Researcher: The surface this nanobody covers, on an ester cyclase from a candidate division KSB1 bacterium, is made of helices, strands and loops.

The target is MFEDNKALIRQYLAALSGKDKPESIVNIYVSDEKLRQHIKQFESAFPRYKLTLDDMIAEGNKVAVRATWHGIHKGEFMGIQPTSKQVALTGILIYRIVNGRIVDHWMSFDNLELMRQFGVIPDD

The starting binder is EVQLQASGGGLVQAGGSLRLSCAASRSISDFIRHGWYRQAPGKQRELVASIYVADSTNYPDSVKGRFAISRDNAENTVYLQMNSLKPEDTAVYYCNTMTEDFQIFWGQGTQVTVSS

Backbone model:
């Protein structure tokens, strides 16, 4: 059961990480509209962004991943015009899975570090 | 879910001032960015102001020195002070916000009309 859910998350990441993310592929794995919109928004600013799996645990219908997100800033994001900078952040995502699809998600990434990498707040 | 209400638009003569408000349905202390955008008829929506954590701000050249974004966490409200208004500032103005988990929410627009 939860090993099947871990396999789903591995398949989801393998299908999309570092690749174009057409809705037809996203919709195979994701029914959560919040996540569909997040993918669309991030892909528009960071074409073919990567989400690297660093660690994964599962319990019940939830899978938690520790992950590293990588992107190249090619579109407007947070009011910042494209910089072509490479951006990397670590964080945690939790996915809830029902009937072989992601139906909900929660994420926490180091947003202060992201802003430092964009130069909108000072380095510390 | 966050709901945003933009208000304070209206008709003003060139050279005048307006202050727009963007009231949030819950505390804004957790939000990592707020933005104001505008859209004139037949044009794409464009950024006019951003405010980030630690109150750093960013403006395009077209409004720099004339517009100022600010926030009041106690009132859960973000403001846009618009001074030295020009007819080309005529547009529908929208606010948005980004939460700590990178969800983006938009308010409905408020019309600003600057007469010559």
């Amino acid at each position: 059961m939860f090993e099947d859910n871990k396999a789903l998350i591995r398949q989801y990441l393998a299908a999309l990480s570092g690749k174009d993310k057409p809705e037809s592929i996203v919709n195979i794995y994701v029914s959560d509209e919040k996540l569909r919109q997040h993918i669309k928004q991030f892909e528009s600013a960071f074409p073919r962004y990567k989400l690297t799996l660093d660690d994964m645990i599962a319990e019940g219908n939830k899978v938690a991943v520790r992950a590293t997100w990588h992107g190249i800033h090619k579109g407007e994001f947070m009011g910042i015009q494209p910089t072509s900078k490479q951006v990397a952040l670590t964080g945690i995502l939790i996915y809830r899975i029902v009937n072989g699809r992601i139906v909900d998600h929660w994420m926490s990434f180091d947003n202060l570090e992201l802003m430092r990498q964009f130069g909108v707040i000072p380095d510390d | 879910e966050v709901q945003l209400q933009a208000s304070g638009g209206g008709l003003v003569q060139a050279g005048g001032s307006l202050r727009l408000s963007c009231a949030a349905s819950r505390s804004i202390s957790d939000f990592i960015r707020h933005g104001w955008y505008r859209q004139a008829p037949g044009k794409q929506r464009e950024l006019v102001a951003s405010i980030y954590v630690a109150d750093s701000t960013n403006y395009p050249d077209s409004v720099k020195g004339r517009f100022a974004i600010s926030r009041d966490n106690a009132e859960n409200t973000v403001y846009l002070q618009m001074n030295s208004l020009k007819p080309e500032d005529t547009a529908v103005y929208y606010c948005n916000t980004m939460t700590e988990d990178f969800q983006i929410f938009w308010g409905q627009g408020t019309q600003v009309t600057v007469s010559s």

Numbering runs sequentially along each chain, without an antibody scheme. What are the comparisons based on?

Modeller: Structures and outcomes alike come from computation, with nothing measured. Each step makes swaps in the reference, the best binder so far, and is judged against it.

Researcher: What does swapping tyrosine 52 to serine in CDR2 do?

Modeller: It is predicted to destabilize the complex greatly. Tyr52 hydrogen-bonds to the target's Met78 backbone and packs against its Met115 and Val120. Serine is probably too short for either job, and no reliable pose emerges.

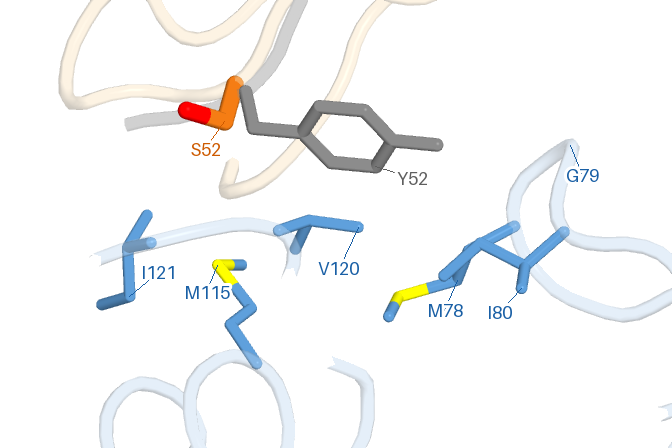
Tyrosine 52 to serine near target Met78, Met115 and Val120, with the old side chain gray, the new orange and the target blue. In every panel, a dashed line is a polar contact in that particular model; the discussion ignores those that don't recur across predictions.

Researcher: And tyrosine 52 to isoleucine, together with serine 56 to tyrosine?

Modeller: Far inferior by the score, with the binder's placement uncertain. Isoleucine cannot make Tyr52's hydrogen bond, and Ser56's bond to the target's Val120 backbone is also at stake. The two effects cannot be separated.

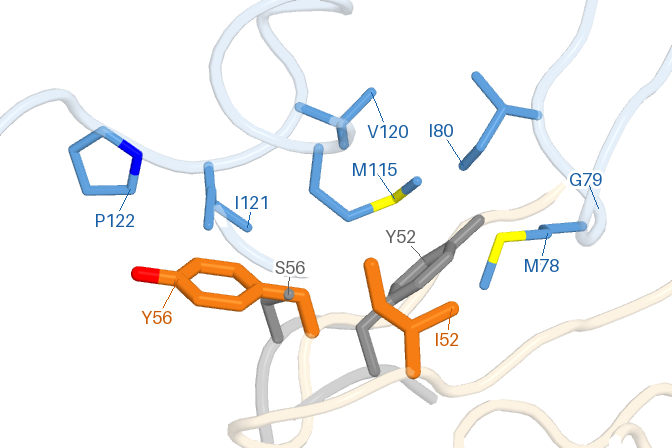
Tyrosine 52 to isoleucine and serine 56 to tyrosine near target Met78 and Val120.

Researcher: Tyrosine 52 to glutamate?

Modeller: A large predicted loss, again without a dependable pose. A charge likely suits the greasy target residues Met115 and Val120 much less than a ring does.

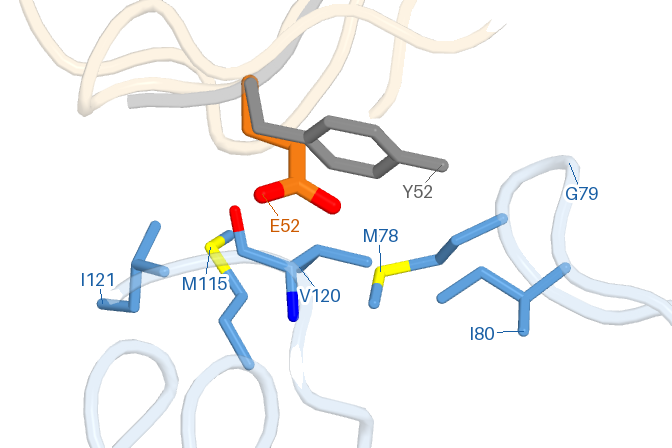
Tyrosine 52 to glutamate near target Met78, Met115 and Val120.

Researcher: What about serine 50 to methionine, also in CDR2?

Modeller: It is much inferior by the score. Ser50 only grazes the target's Met78 and Gly79, and the variant finds no convincing pose. There may be little room beside that loop.

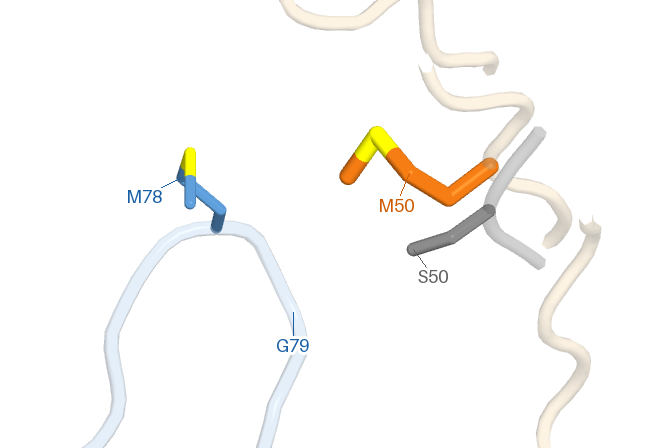
Serine 50 to methionine beside target Met78 and Gly79.

Researcher: Serine 50 to arginine?

Modeller: That is predicted to destabilize the complex severely, leaving the pose unresolved. Two long side chains, one neutral and one charged, fare alike, which suggests size is the problem.

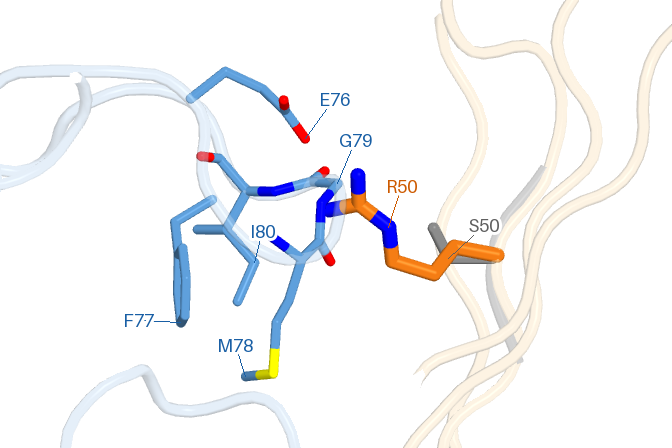
Serine 50 to arginine beside target residues Glu76 to Ile80.

Researcher: How does glutamine 103 to leucine fare in CDR3?

Modeller: It is superior by the score and becomes the reference. Glutamine just brushes the target's Lys34 and His38, whereas leucine packs against both, plausibly covering their nonpolar portions. Binder Tyr37, in the framework, also gains a hydrogen bond to target Glu76.

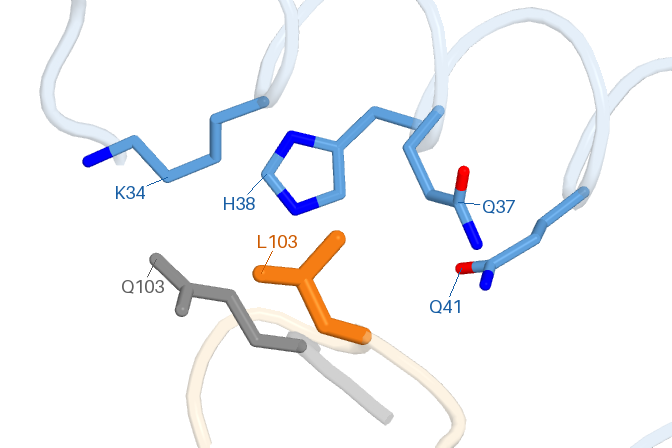
Glutamine 103 to leucine beside target Lys34 and His38.

Researcher: Arginine 33 to aspartate, in CDR1?

Modeller: A heavy predicted loss, with no trustworthy pose. Arg33 lies against the target's Met78 and hydrogen-bonds to its backbone. Short, negatively charged aspartate probably replaces neither contact.

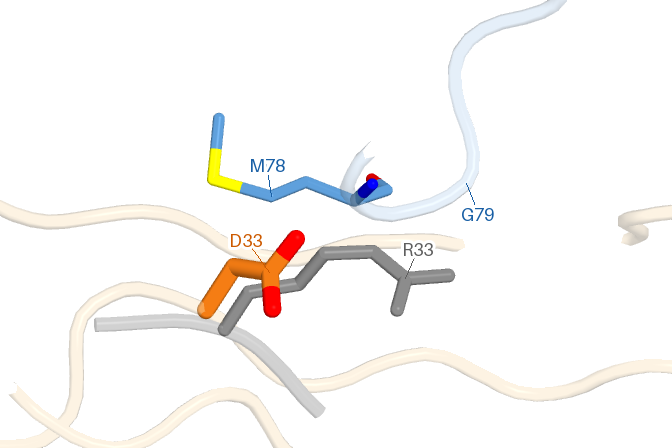
Arginine 33 to aspartate near target Met78 and Gly79.

Researcher: And phenylalanine 102 to glutamine, in CDR3?

Modeller: Far inferior by the score. Phe102 nestles among the target's Phe42, Met107, Asn111 and Leu114. The variant cannot be placed with confidence, which suggests that this mostly hydrophobic pocket needs a nonpolar occupant.

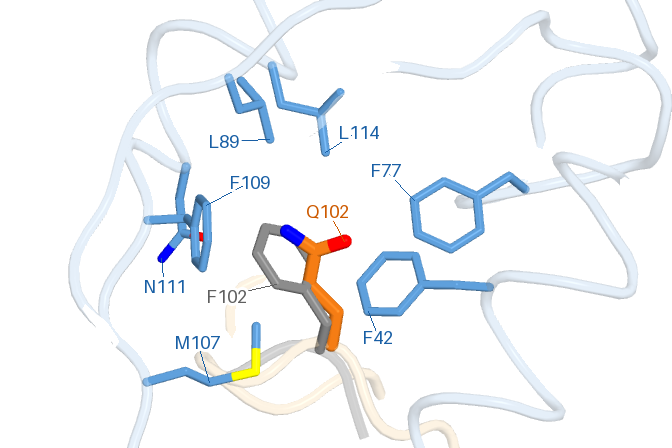
Phenylalanine 102 to glutamine among target Phe42, Met107, Asn111 and Leu114.

Researcher: What happens with arginine 33 to phenylalanine?

Modeller: It is predicted to stabilize the complex, and is carried forward. The ring gives up arginine's hydrogen bond but covers both Met78 and Gly79 of the target; glycine's exposed backbone may suit a flat partner. Binder Phe102 gains packing with target Phe109 and a backbone bond to His38, while binder Glu100 loses its backbone bond to target Asn111.

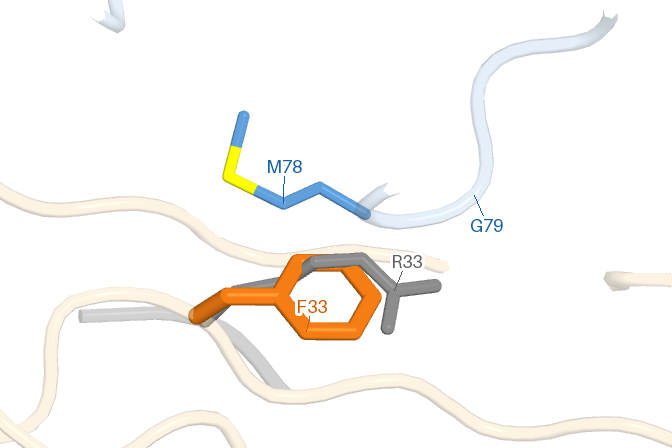
Arginine 33 to phenylalanine beside target Met78 and Gly79.

Researcher: Then phenylalanine 33 to tyrosine?

Modeller: A further predicted gain, so the reference now has Tyr33. It keeps the ring's packing and adds a hydrogen bond to the target's Gly79 backbone, a likely source of the benefit. Binder Tyr37 bonds to that backbone too, and binder Met98 reaches target Phe42.

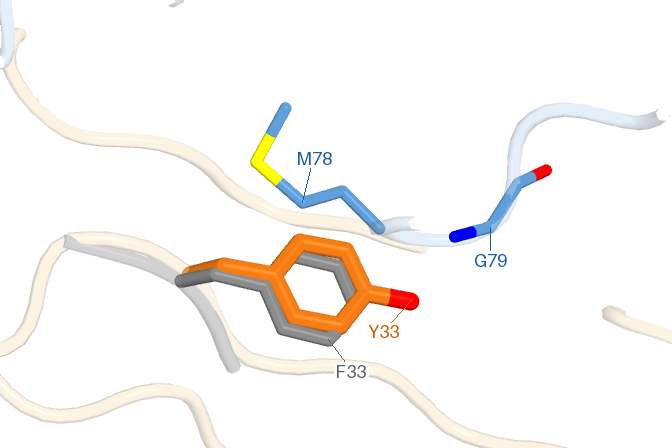
Phenylalanine 33 to tyrosine beside target Met78 and Gly79.

Researcher: Glutamate 100 to glutamine, in CDR3?

Modeller: Inferior by the score. Glu100 has no persistent contact here, and glutamine only skims the target's Asn111, so the cost may be indirect. Binder Phe102 gains contact with Asn111, but binder Tyr37, Val53 and Met98 lose theirs with target Gly79, Met115 and Phe42 respectively.

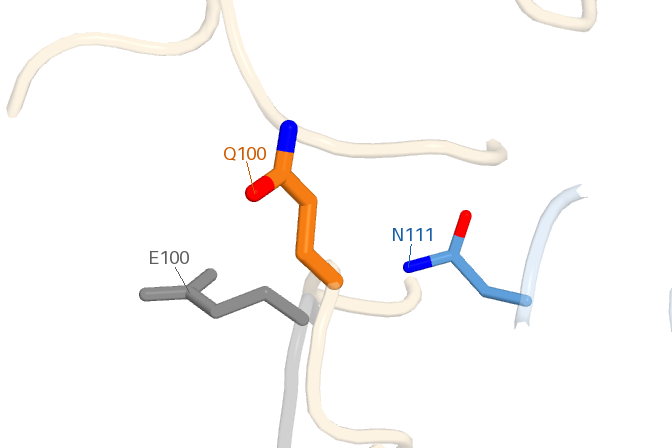
Glutamate 100 to glutamine near target Asn111.

Researcher: What does asparagine 58 to arginine do in CDR2?

Modeller: It brings a large predicted loss. Asparagine makes no lasting contact; arginine reaches the target's Ile121 and Pro122, but the pose shifts. Binder Tyr33 and Tyr37 find new partners and lose their bonds to target Gly79, and Tyr37 its bond to Glu76. The new contacts apparently do not compensate.

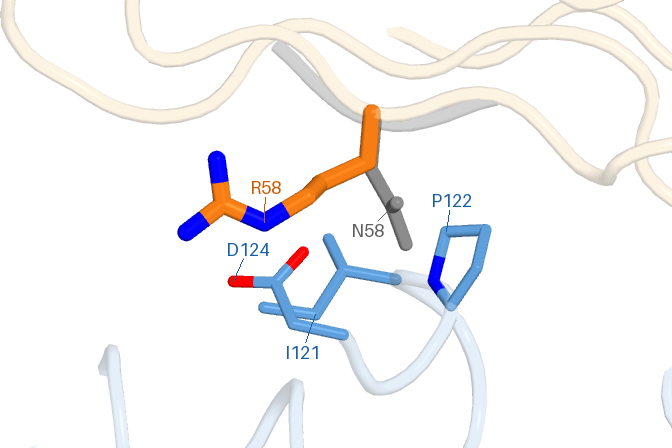
Asparagine 58 to arginine near target Ile121, Pro122 and Asp124.

Researcher: Alanine 54 to valine in CDR2, along with phenylalanine 102 to tryptophan?

Modeller: The pair is superior by the score, and both are kept. Val54 meets the target's Met115 and Ile121, where alanine had no steady partner. Trp102 retains phenylalanine's contacts, adds packing with target His38, Trp69, Leu89 and Leu114, and hydrogen-bonds to Asn111. Binder Glu100 regains its backbone bond, though binder Tyr52 loses some packing and Tyr37 its Gly79 bond. Fuller hydrophobic coverage probably helps, but neither swap can be credited alone.

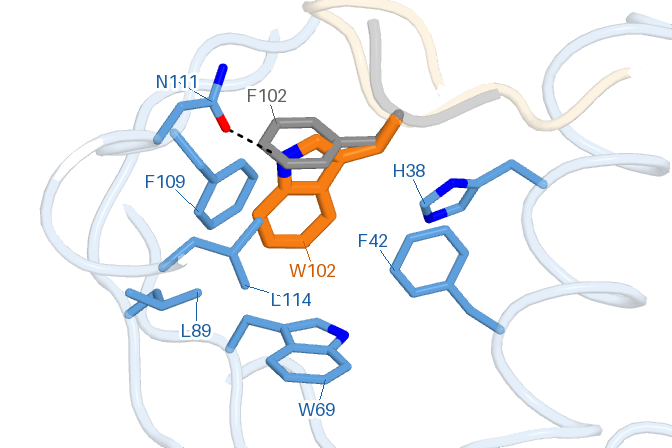
Phenylalanine 102 to tryptophan among target Phe42, Trp69, Leu89 and Phe109.

Researcher: Tyrosine 33 to glutamate, with valine 54 to aspartate?

Modeller: Together they are predicted to destabilize the complex sharply, and no credible pose remains. Binder Tyr33 rests on target Met78 and Gly79, and Val54 on Met115 and Ile121. Acids likely suit neither patch, though their separate costs are unknown.

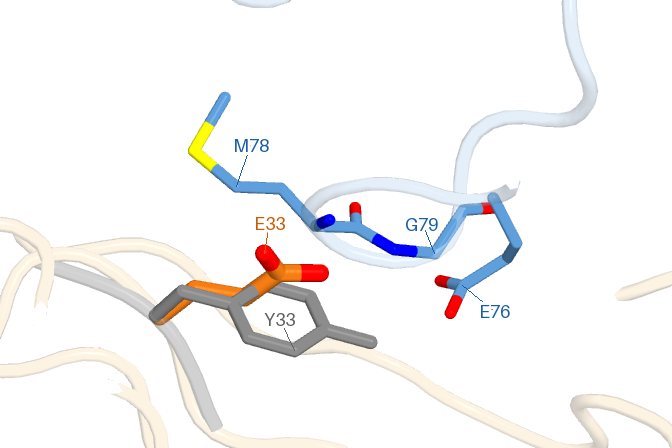
Tyrosine 33 to glutamate near target Glu76, Met78 and Gly79.

Researcher: How about methionine 98 to leucine, in CDR3?

Modeller: A predicted gain, which updates the reference. Both residues touch the target's Phe42, Phe77 and Met78, so the less flexible leucine may simply fit more snugly. Binder Tyr52 also recovers packing with Met78, and binder Leu103 reaches target Gln37.

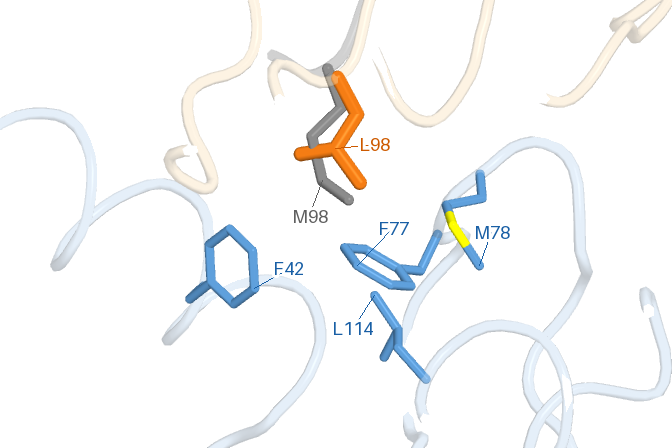
Methionine 98 to leucine among target Phe42, Phe77 and Met78.

Researcher: Isoleucine 104 to threonine, in the same loop?

Modeller: That is inferior by the score. Ile104 leans on the target's Gln41 and hydrogen-bonds through its backbone to Gln37 and Gln41. Threonine still packs and bonds with Gln41, but the Gln37 bond goes, as does binder Leu103's contact there. The loop may sit less securely.

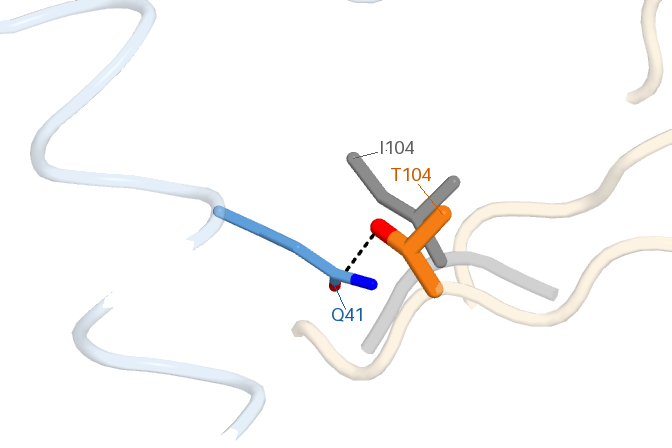
Isoleucine 104 to threonine beside target Gln41.

Researcher: Isoleucine 32 to valine, in CDR1?

Modeller: About level by the score, so Ile32 stays. Both touch the target's Asn111 and Met115, and the extra carbon seems to matter little.

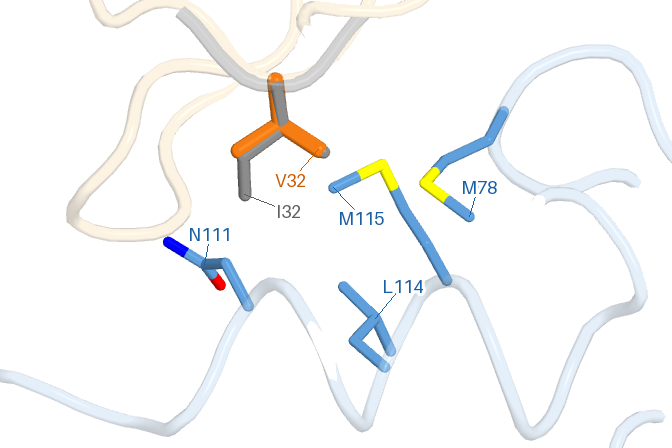
Isoleucine 32 to valine near target Asn111 and Met115.

Researcher: And aspartate 101 to leucine, in CDR3?

Modeller: The prediction is essentially unchanged, and Asp101 remains. Either side chain hardly meets the target's Met107, which may explain why removing the charge has so little effect.

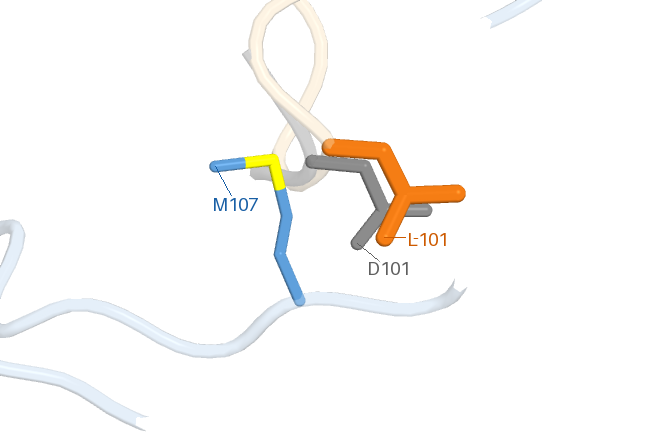
Aspartate 101 to leucine near target Met107.

Researcher: Which design comes out best overall?

Modeller: The one carrying Tyr33, Val54, Leu98, Trp102 and Leu103. It is far superior to the start by the score, with a confidently predicted interface.

Its sequence is EVQLQASGGGLVQAGGSLRLSCAASRSISDFIYHGWYRQAPGKQRELVASIYVVDSTNYPDSVKGRFAISRDNAENTVYLQMNSLKPEDTAVYYCNTLTEDWLIFWGQGTQVTVSS

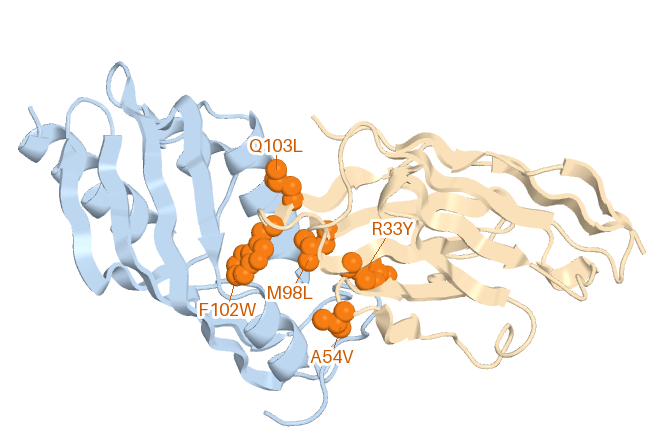
The whole final complex, with the target pale blue, the binder pale orange and the side chains changed from the start as orange spheres.

Researcher: What does this target want from a binder?

Modeller: The predictions favor a large aromatic at binder position 102, in the pocket formed by target Phe42, Trp69, Leu89, Met107 and Phe109. They favor tyrosines at binder 33 and 52, which pack on the target's Met78–Gly79 loop and hydrogen-bond to its backbone.

Around these, branched nonpolar side chains do well in the binder: Leu98 against the target's Phe42, Phe77 and Met78, and Leu103 and Ile104 along its helix from Lys34 to Gln41. Val54 sits against target Met115 and Ile121, though its benefit appears only together with Trp102.

The predictions argue against acids at binder 33 or 52, serine at 52, long side chains at 50, arginine at 58, glutamine at 100 or 102, and threonine at 104.